# Fitting a minibinder to TusB

The binding site on TusB, a sulfurtransferase complex subunit from Shewanella, poses a problem of mixed chemistry. Nonpolar side chains on a helix lie among charged groups, beside strands and loops that offer hydrogen bonds. A partner must cover the greasy surface without stranding polar atoms away from water.

Target sequence: MNVLHHISTSTNQDNALAVCLAYVQQDDTIVLSGDAVYPLAQGLQQHDYLHQYSVKLIENDVVARGLSEHYQNHQLISYDEFVSLTLVHKKVISW

Starting binder, 79 residues: SSSELRELLRPYLRALARRYGKFGDKFLEEIMRIYDDEFEDLSDDELERRIREIFAKYGIDSENAAETIINFFRNLRNQ

Predicted starting complex, target first:
């Protein structure tokens, strides 16, 4: 049915996000953890995928990096919510 | 960095463990022991098998949770 896409690396580390966006479908969810919570460089990430898809970010990772002002509160999830997402989705793909 | 991924792995494991009651602490301990003692000596395929064996041992029937944890270990190796 729907897929949970998990990305934990920044775009400086690999192409995980770019590959994920080539496969993500409208009813899927993307979860960003670790260094993946860093915003993309100006002009690449601006508003497209964050507004096109259901995107969630691990709150502790965002706060630890000082990035709370970059994201809407409804996008931030706890580890408990992250576990819930993994258990309820049809499949998890880690890119 | 590997320390950041360890910090994500432990909280995810703890949150997952809370759903399985009295086995949760032992499950968490066994997964973290792989990280502490075996990780550098196991291939990716062997690591996946060990994680799945522990899931089976504690009756944790979630392929998605297993995949998520396996991914944390793969990312640690690539850091």
């Amino acid at each position: 049915m729907n897929v949970l896409h998990h990305i934990s690396t920044s775009t400086n580390q690999d192409n995980a996000l770019a590959v994920c966006l080539a496969y993500v479908q409208q009813d899927d969810t993307i979860v960003l953890s670790g260094d993946a919570v860093y915003p993309l460089a100006q002009g690449l990430q601006q508003h497209d995928y964050l507004h096109q898809y259901s995107v969630k970010l691990i709150e502790n990772d965002v706060v630890a990096r000082g990035l709370s002002e970059h994201y809407q509160n409804h996008q931030l999830i706890s580890y408990d919510e992250f576990v819930s997402l993994t258990l309820v989705h049809k499949k998890v793909i880690s890119w | 960095s590997s320390s950041e991924l360890r910090e994500l792995l432990r909280p995810y494991l703890r949150a997952l463990a809370r759903r399985y009651g009295k086995f949760g602490d032992k499950f968490l301990e066994e997964i973290m022991r792989i990280y502490d003692d075996e990780f550098e000596d196991l291939s990716d395929d062997e690591l996946e098998r060990r994680i799945r064996e522990i899931f089976a041992k504690y009756g944790i029937d979630s392929e998605n949770a297993a995949e998520t944890i396996i991914n944390f270990f793969r990312n640690l190796r690539n850091q």

Nothing here is measured in a lab: the structures are computed, and each effect is judged from a model's assessment of the interface. Every mutant is built on and compared with the baseline, the best design so far.

## Helix 1 and the target's helical face

The first mutant combines E4D, L5D and F72L. Binder E4 forms a salt bridge with target R65 but lies near the like-charged D35, L5 has no steady contact, and F72 rests on target H6. Predicted affinity improves greatly, and this becomes the baseline. Neither aspartate holds a contact and L72 only grazes H6, but binder L8 gains target F82 and binder L16 gains target L87. Helix 1 may seat better, though no single substitution can take the credit.

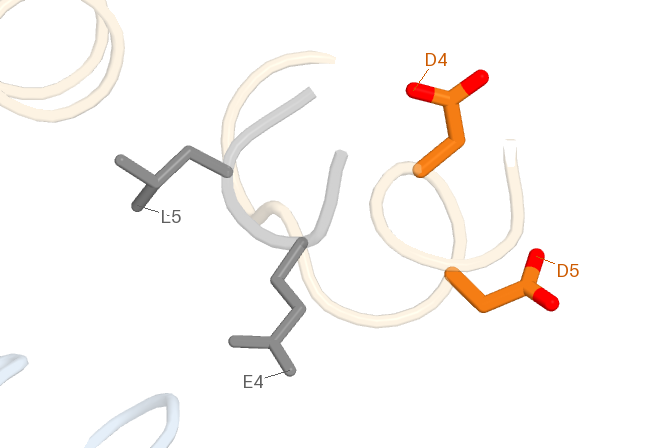
E4D and L5D, with the old binder laid onto the new pose and no target residue near enough to draw; close-ups show old side chains in gray, new ones in orange and target residues in blue. The close-ups each come from a single predicted structure, whose polar contacts are dashed; only those that persist from model to model count as bonds in the text.

A15V and L16F enlarge binder residues that touch target Y79 and V83, and V83 and L87, respectively. Modelled binding worsens sharply. V15 trades Y79 for D80, F16 loses V83, and binder R19 loses its packing on V83 and L87. The added bulk probably disturbs a close fit.

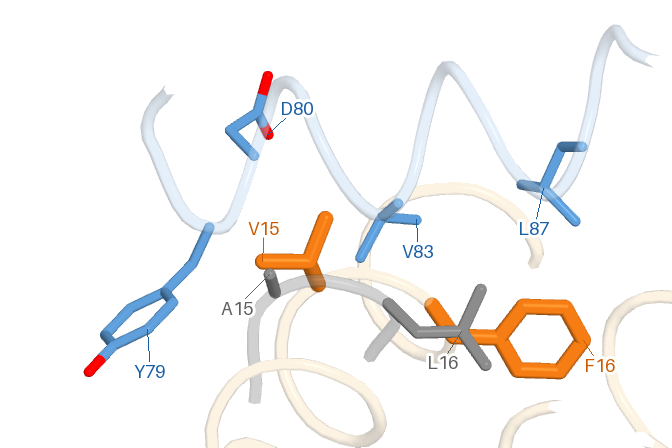
A15V and L16F with target Y79, D80, V83 and L87.

Next come Y12K, R19M and L72I. Binder Y12 covers target F82, V83 and T86 and hydrogen-bonds to T86. R19 bonds to target D80 and S84 while lying across V83 and L87, and L72 grazes H6. The mutant is predicted to bind far worse, and the model cannot place it reliably. Plausibly, lysine brings charge onto a greasy patch while methionine gives up arginine's polar bonds.

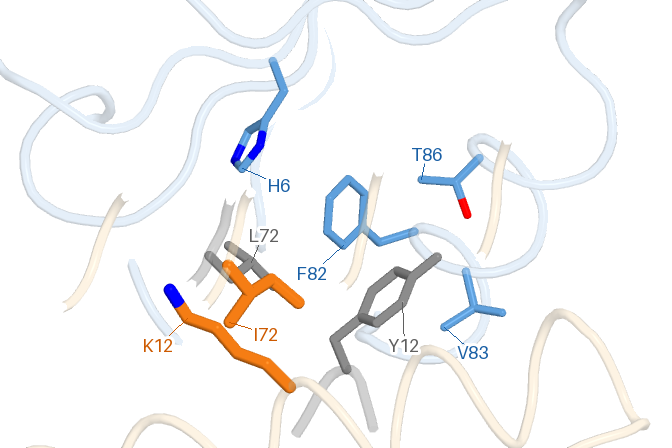
Y12K and L72I laid onto the baseline pose, with target H6, F82, V83 and T86.

R6H and A15S alter a binder arginine that brushes target D35 and the alanine against Y79 and V83. Computed binding suffers heavily. The pose shifts, binder H6 has no steady partner, and S15 hydrogen-bonds to target D80 but leaves Y79. The new bond may be poor compensation for nonpolar packing.

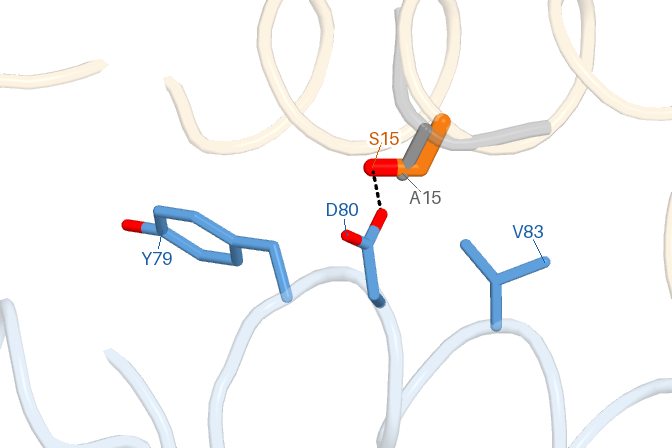
A15S with target Y79, D80 and V83.

L8M and R19K replace the binder leucine on target Y79 and F82 and the arginine spanning D80 to L87. This variant is expected to bind much worse, and its position on the target is uncertain. Lysine keeps the charge but lacks arginine's broad hydrogen-bonding head, which may matter here.

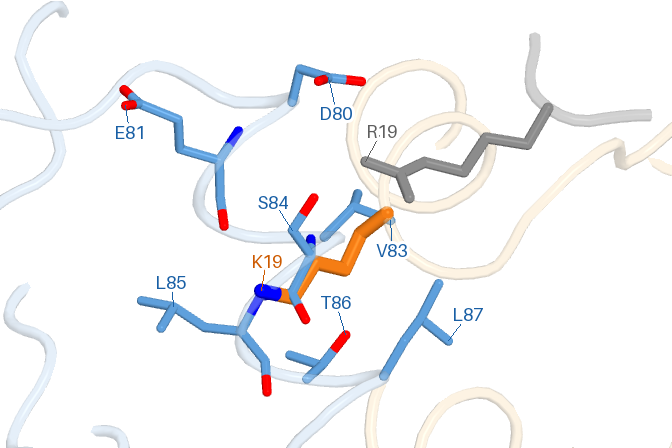
R19K laid onto the baseline pose, with target D80, V83, S84 and L87 among the residues drawn.

## Around the target's aromatic side chains

L8M, again at target Y79 and F82, is now paired with N71D, where the binder asparagine hydrogen-bonds to target S94. Predicted affinity falls steeply. M8 additionally reaches target S33 and I58, D71 keeps the bond, and binder L16 loses L87. The contacts explain little, although ordering a flexible methionine or partly burying a carboxylate could be costly.

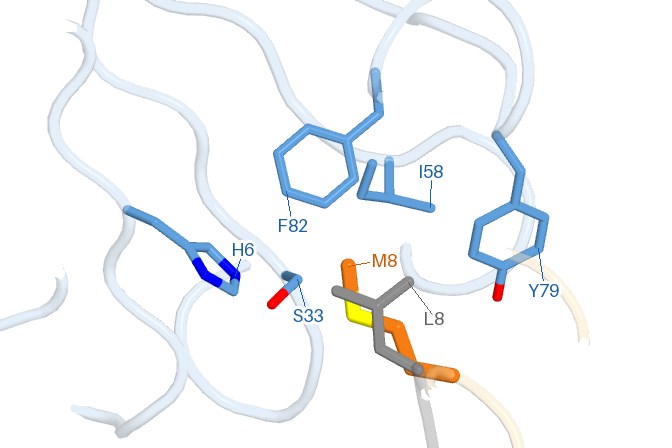
L8M with target H6, S33, I58, Y79 and F82.

A15M and L72I change the binder's small contact with target Y79 and V83 and its glancing one with H6. Binding is expected to worsen greatly, and no dependable pose emerges. Methionine may be too long for the space alanine fills.

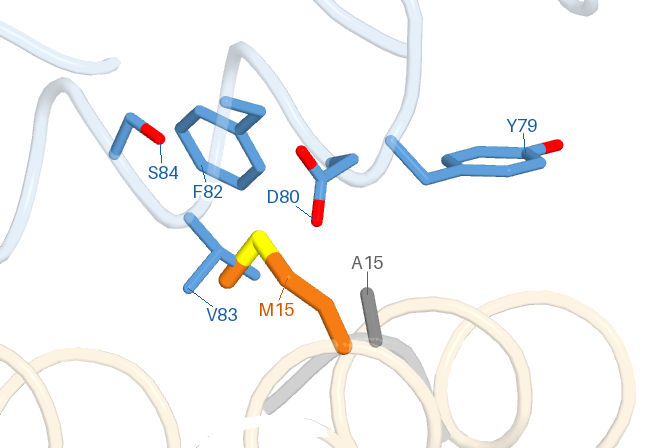
A15M laid onto the baseline pose, with target Y79, D80, F82, V83 and S84.

L8F, R19L and E67K affect the binder's packing on target Y79 and F82, its bonds to D80 and S84, and a faint contact with V92. The model predicts far weaker binding. F8 adds target I58, but L19 merely brushes V83 and L87, K67 has no steady partner, and binder N75 loses its bond to target S8. The lost polar bonds likely outweigh the extra packing.

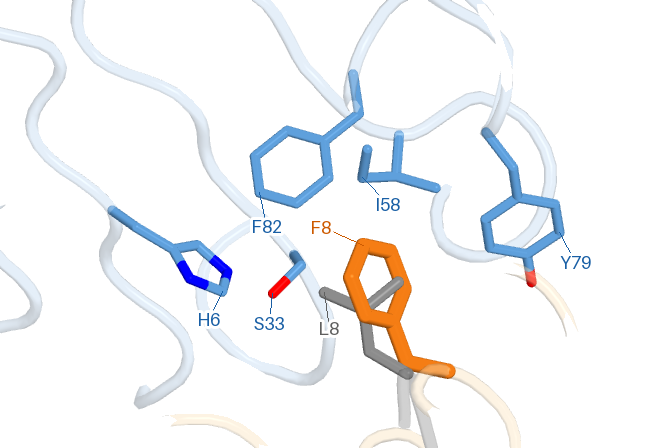
L8F with target H6, S33, I58, Y79 and F82.

Y12M and R19A remove the binder's ring over target F82, V83 and T86 and its long reach from D80 to L87. Predicted binding suffers badly, with no trustworthy placement. Neither replacement can reproduce the side-chain hydrogen bonds, and both offer less surface, which probably explains the loss.

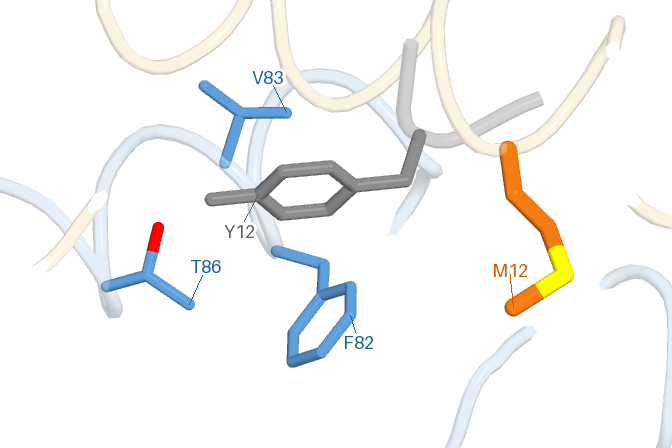
Y12M laid onto the baseline pose, with target F82, V83 and T86.

## The rim and the target's last strand

R14M and E67R change a binder residue with no steady contact and one that grazes target V92. The variant is predicted to bind better and becomes the baseline. Neither new side chain holds a contact. Binder A15 gains target D80, while R19 loses its bonds to D80 and its packing on V83. The contacts do not explain the gain, but they suggest that this salt bridge is dispensable.

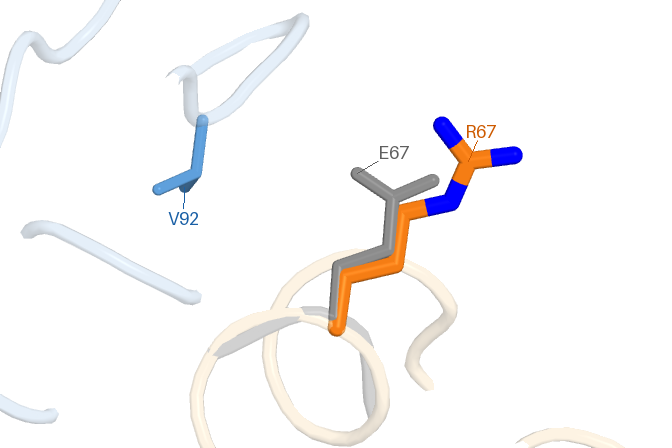
E67R with target V92.

S62D, N64D and L72H follow. Binder S62 brushes target L87, N64 hydrogen-bonds to the backbone of T86 and H89 and lies against K91 and V92, and L72 grazes H6. Computed affinity drops sharply, and the pose becomes uncertain. Aspartate cannot donate hydrogen bonds as asparagine does, so D64 may face backbone carbonyls it cannot satisfy.

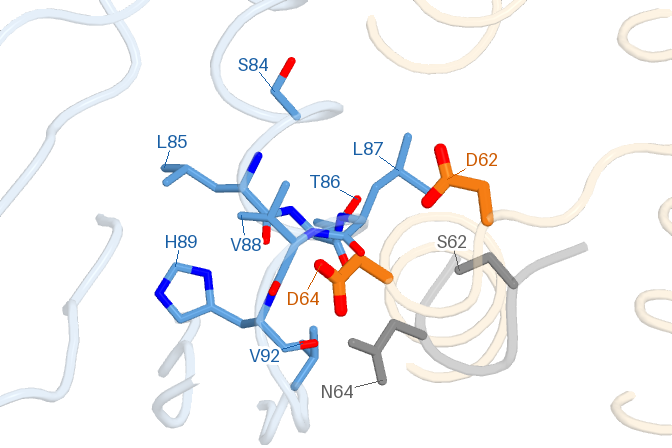
N64D and S62D laid onto the baseline pose, with target T86, L87, H89 and V92 among the residues drawn.

P11A and S62P alter binder residues that rest on target Y79 and brush L87. Modelled binding worsens. A11 keeps Y79, P62 settles on L87, and binder D4 approaches target G34, D35 and D61. However, binder A15 loses Y79 and D80 and L16 loses V83, so the middle of helix 1 may sit less snugly.

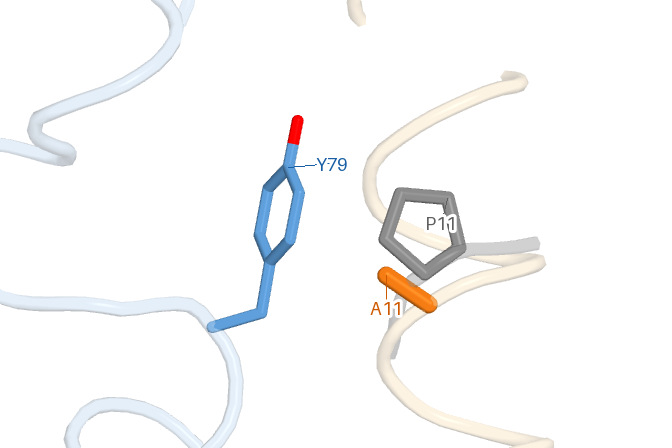
P11A with target Y79.

## Along the length of helix 1

E7N and P11G both concern target Y79, which binder E7 grazes and P11 leans on. The mutant is predicted to bind better and is carried forward as the baseline. N7 lightly touches target N60 and Y79, G11 only skims Y79, and binder L16 loses L87. Binder D4 makes the same approach as in the previous mutant, so that alone cannot explain the gain. Glycine may leave more room for Y79, or losing a negative charge may help.

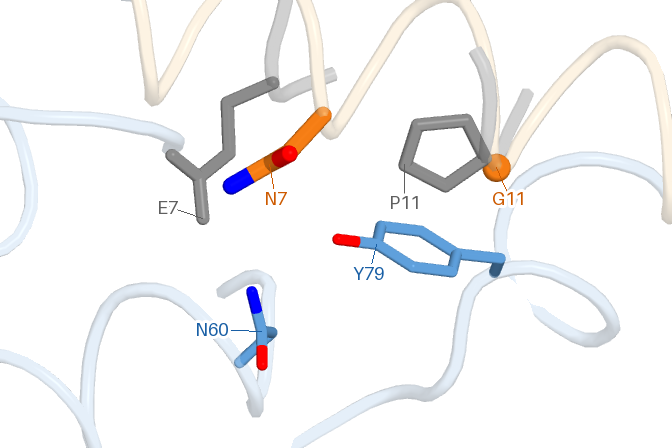
E7N and P11G with target N60 and Y79.

D4R reverses a binder charge that pairs with target R65 near G34, D35 and D61, while L16K replaces the leucine on target V83. Expected binding suffers greatly, and the model finds no reliable arrangement. Arginine could suit the two aspartates but repel R65, and lysine probably brings an unwelcome charge against V83.

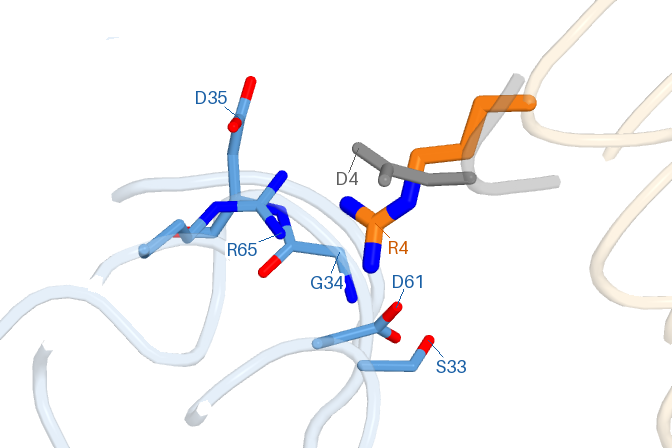
D4R laid onto the baseline pose, with target S33, G34, D35, D61 and R65.

N7L and A15F replace the binder's light contact with target N60 and Y79 and the methyl group against Y79 and D80. This variant is predicted to bind far worse and cannot be placed with confidence. A ring at position 15 likely crowds the target helix.

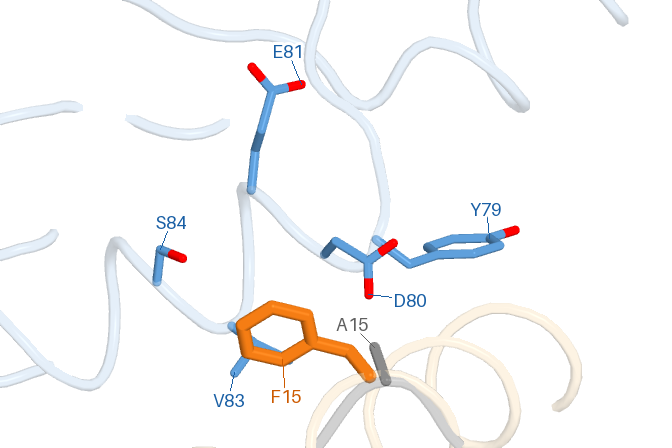
A15F laid onto the baseline pose, with target Y79, D80, E81, V83 and S84.

G11F and N75S change the binder glycine skimming target Y79 and the asparagine bonded to target S8. Predicted affinity declines. F11 lies against Y79, but binder L8 loses I58, A15 loses Y79 and L16 loses V83, while S75 hardly reaches S8. The ring may prop helix 1 away, and serine seems too short to keep the bond.

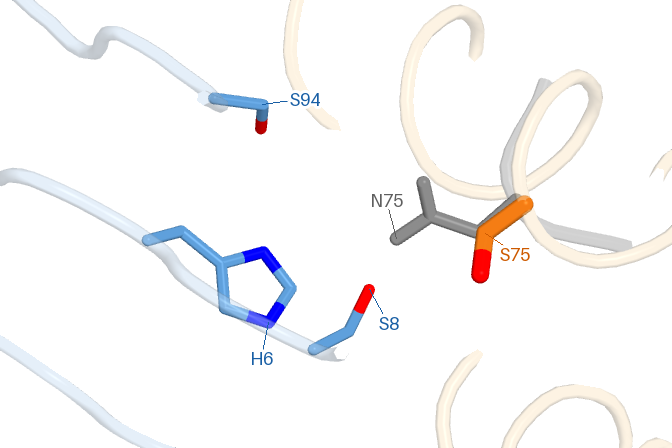
N75S with target H6, S8 and S94.

## What the TusB surface wants

The best design carries E4D, L5D, E7N, P11G, R14M, E67R and F72L. It is predicted to bind far better than the starting binder, with a confidently modelled interface.

Final sequence: SSSDDRNLLRGYLMALARRYGKFGDKFLEEIMRIYDDEFEDLSDDELERRIREIFAKYGIDSENAARTIINLFRNLRNQ

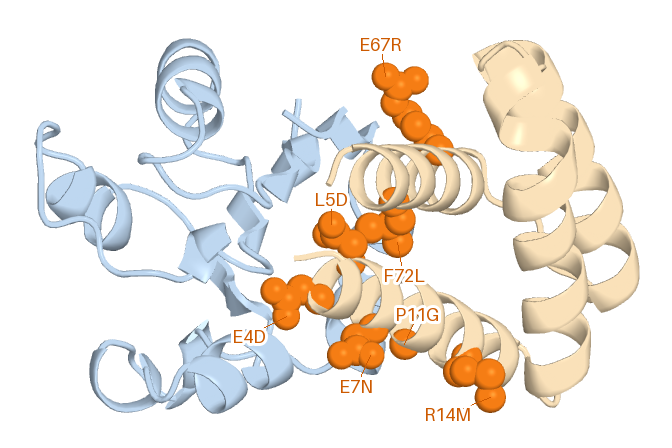
The final complex, with the target in pale blue, the binder in pale orange and side chains that differ from the start as orange spheres.

Because substitutions always come in groups, preferences at single positions remain inferences. The predictions favor a close-fitting core on binder helix 1: leucine at 8 against target I58, Y79 and F82, tyrosine at 12 over F82, V83 and T86, alanine at 15 against Y79 and D80, and leucine at 16 on V83. Binder T68 adds packing on F82 and T86.

Around this core, they favor arginine at 19 for target S84 and L87, and asparagines at 64, 71 and 75 for the T86 and H89 backbone, S94 and S8. The best design also pairs binder R18 with target D80, and binder D4 with target R65.

The predictions argue against anything larger than alanine at 15, charge at 12 or 16, replacing R19, and aspartate at 64 or 71. The modelled gains come from changing peripheral or lightly engaged positions while keeping the core side chains intact.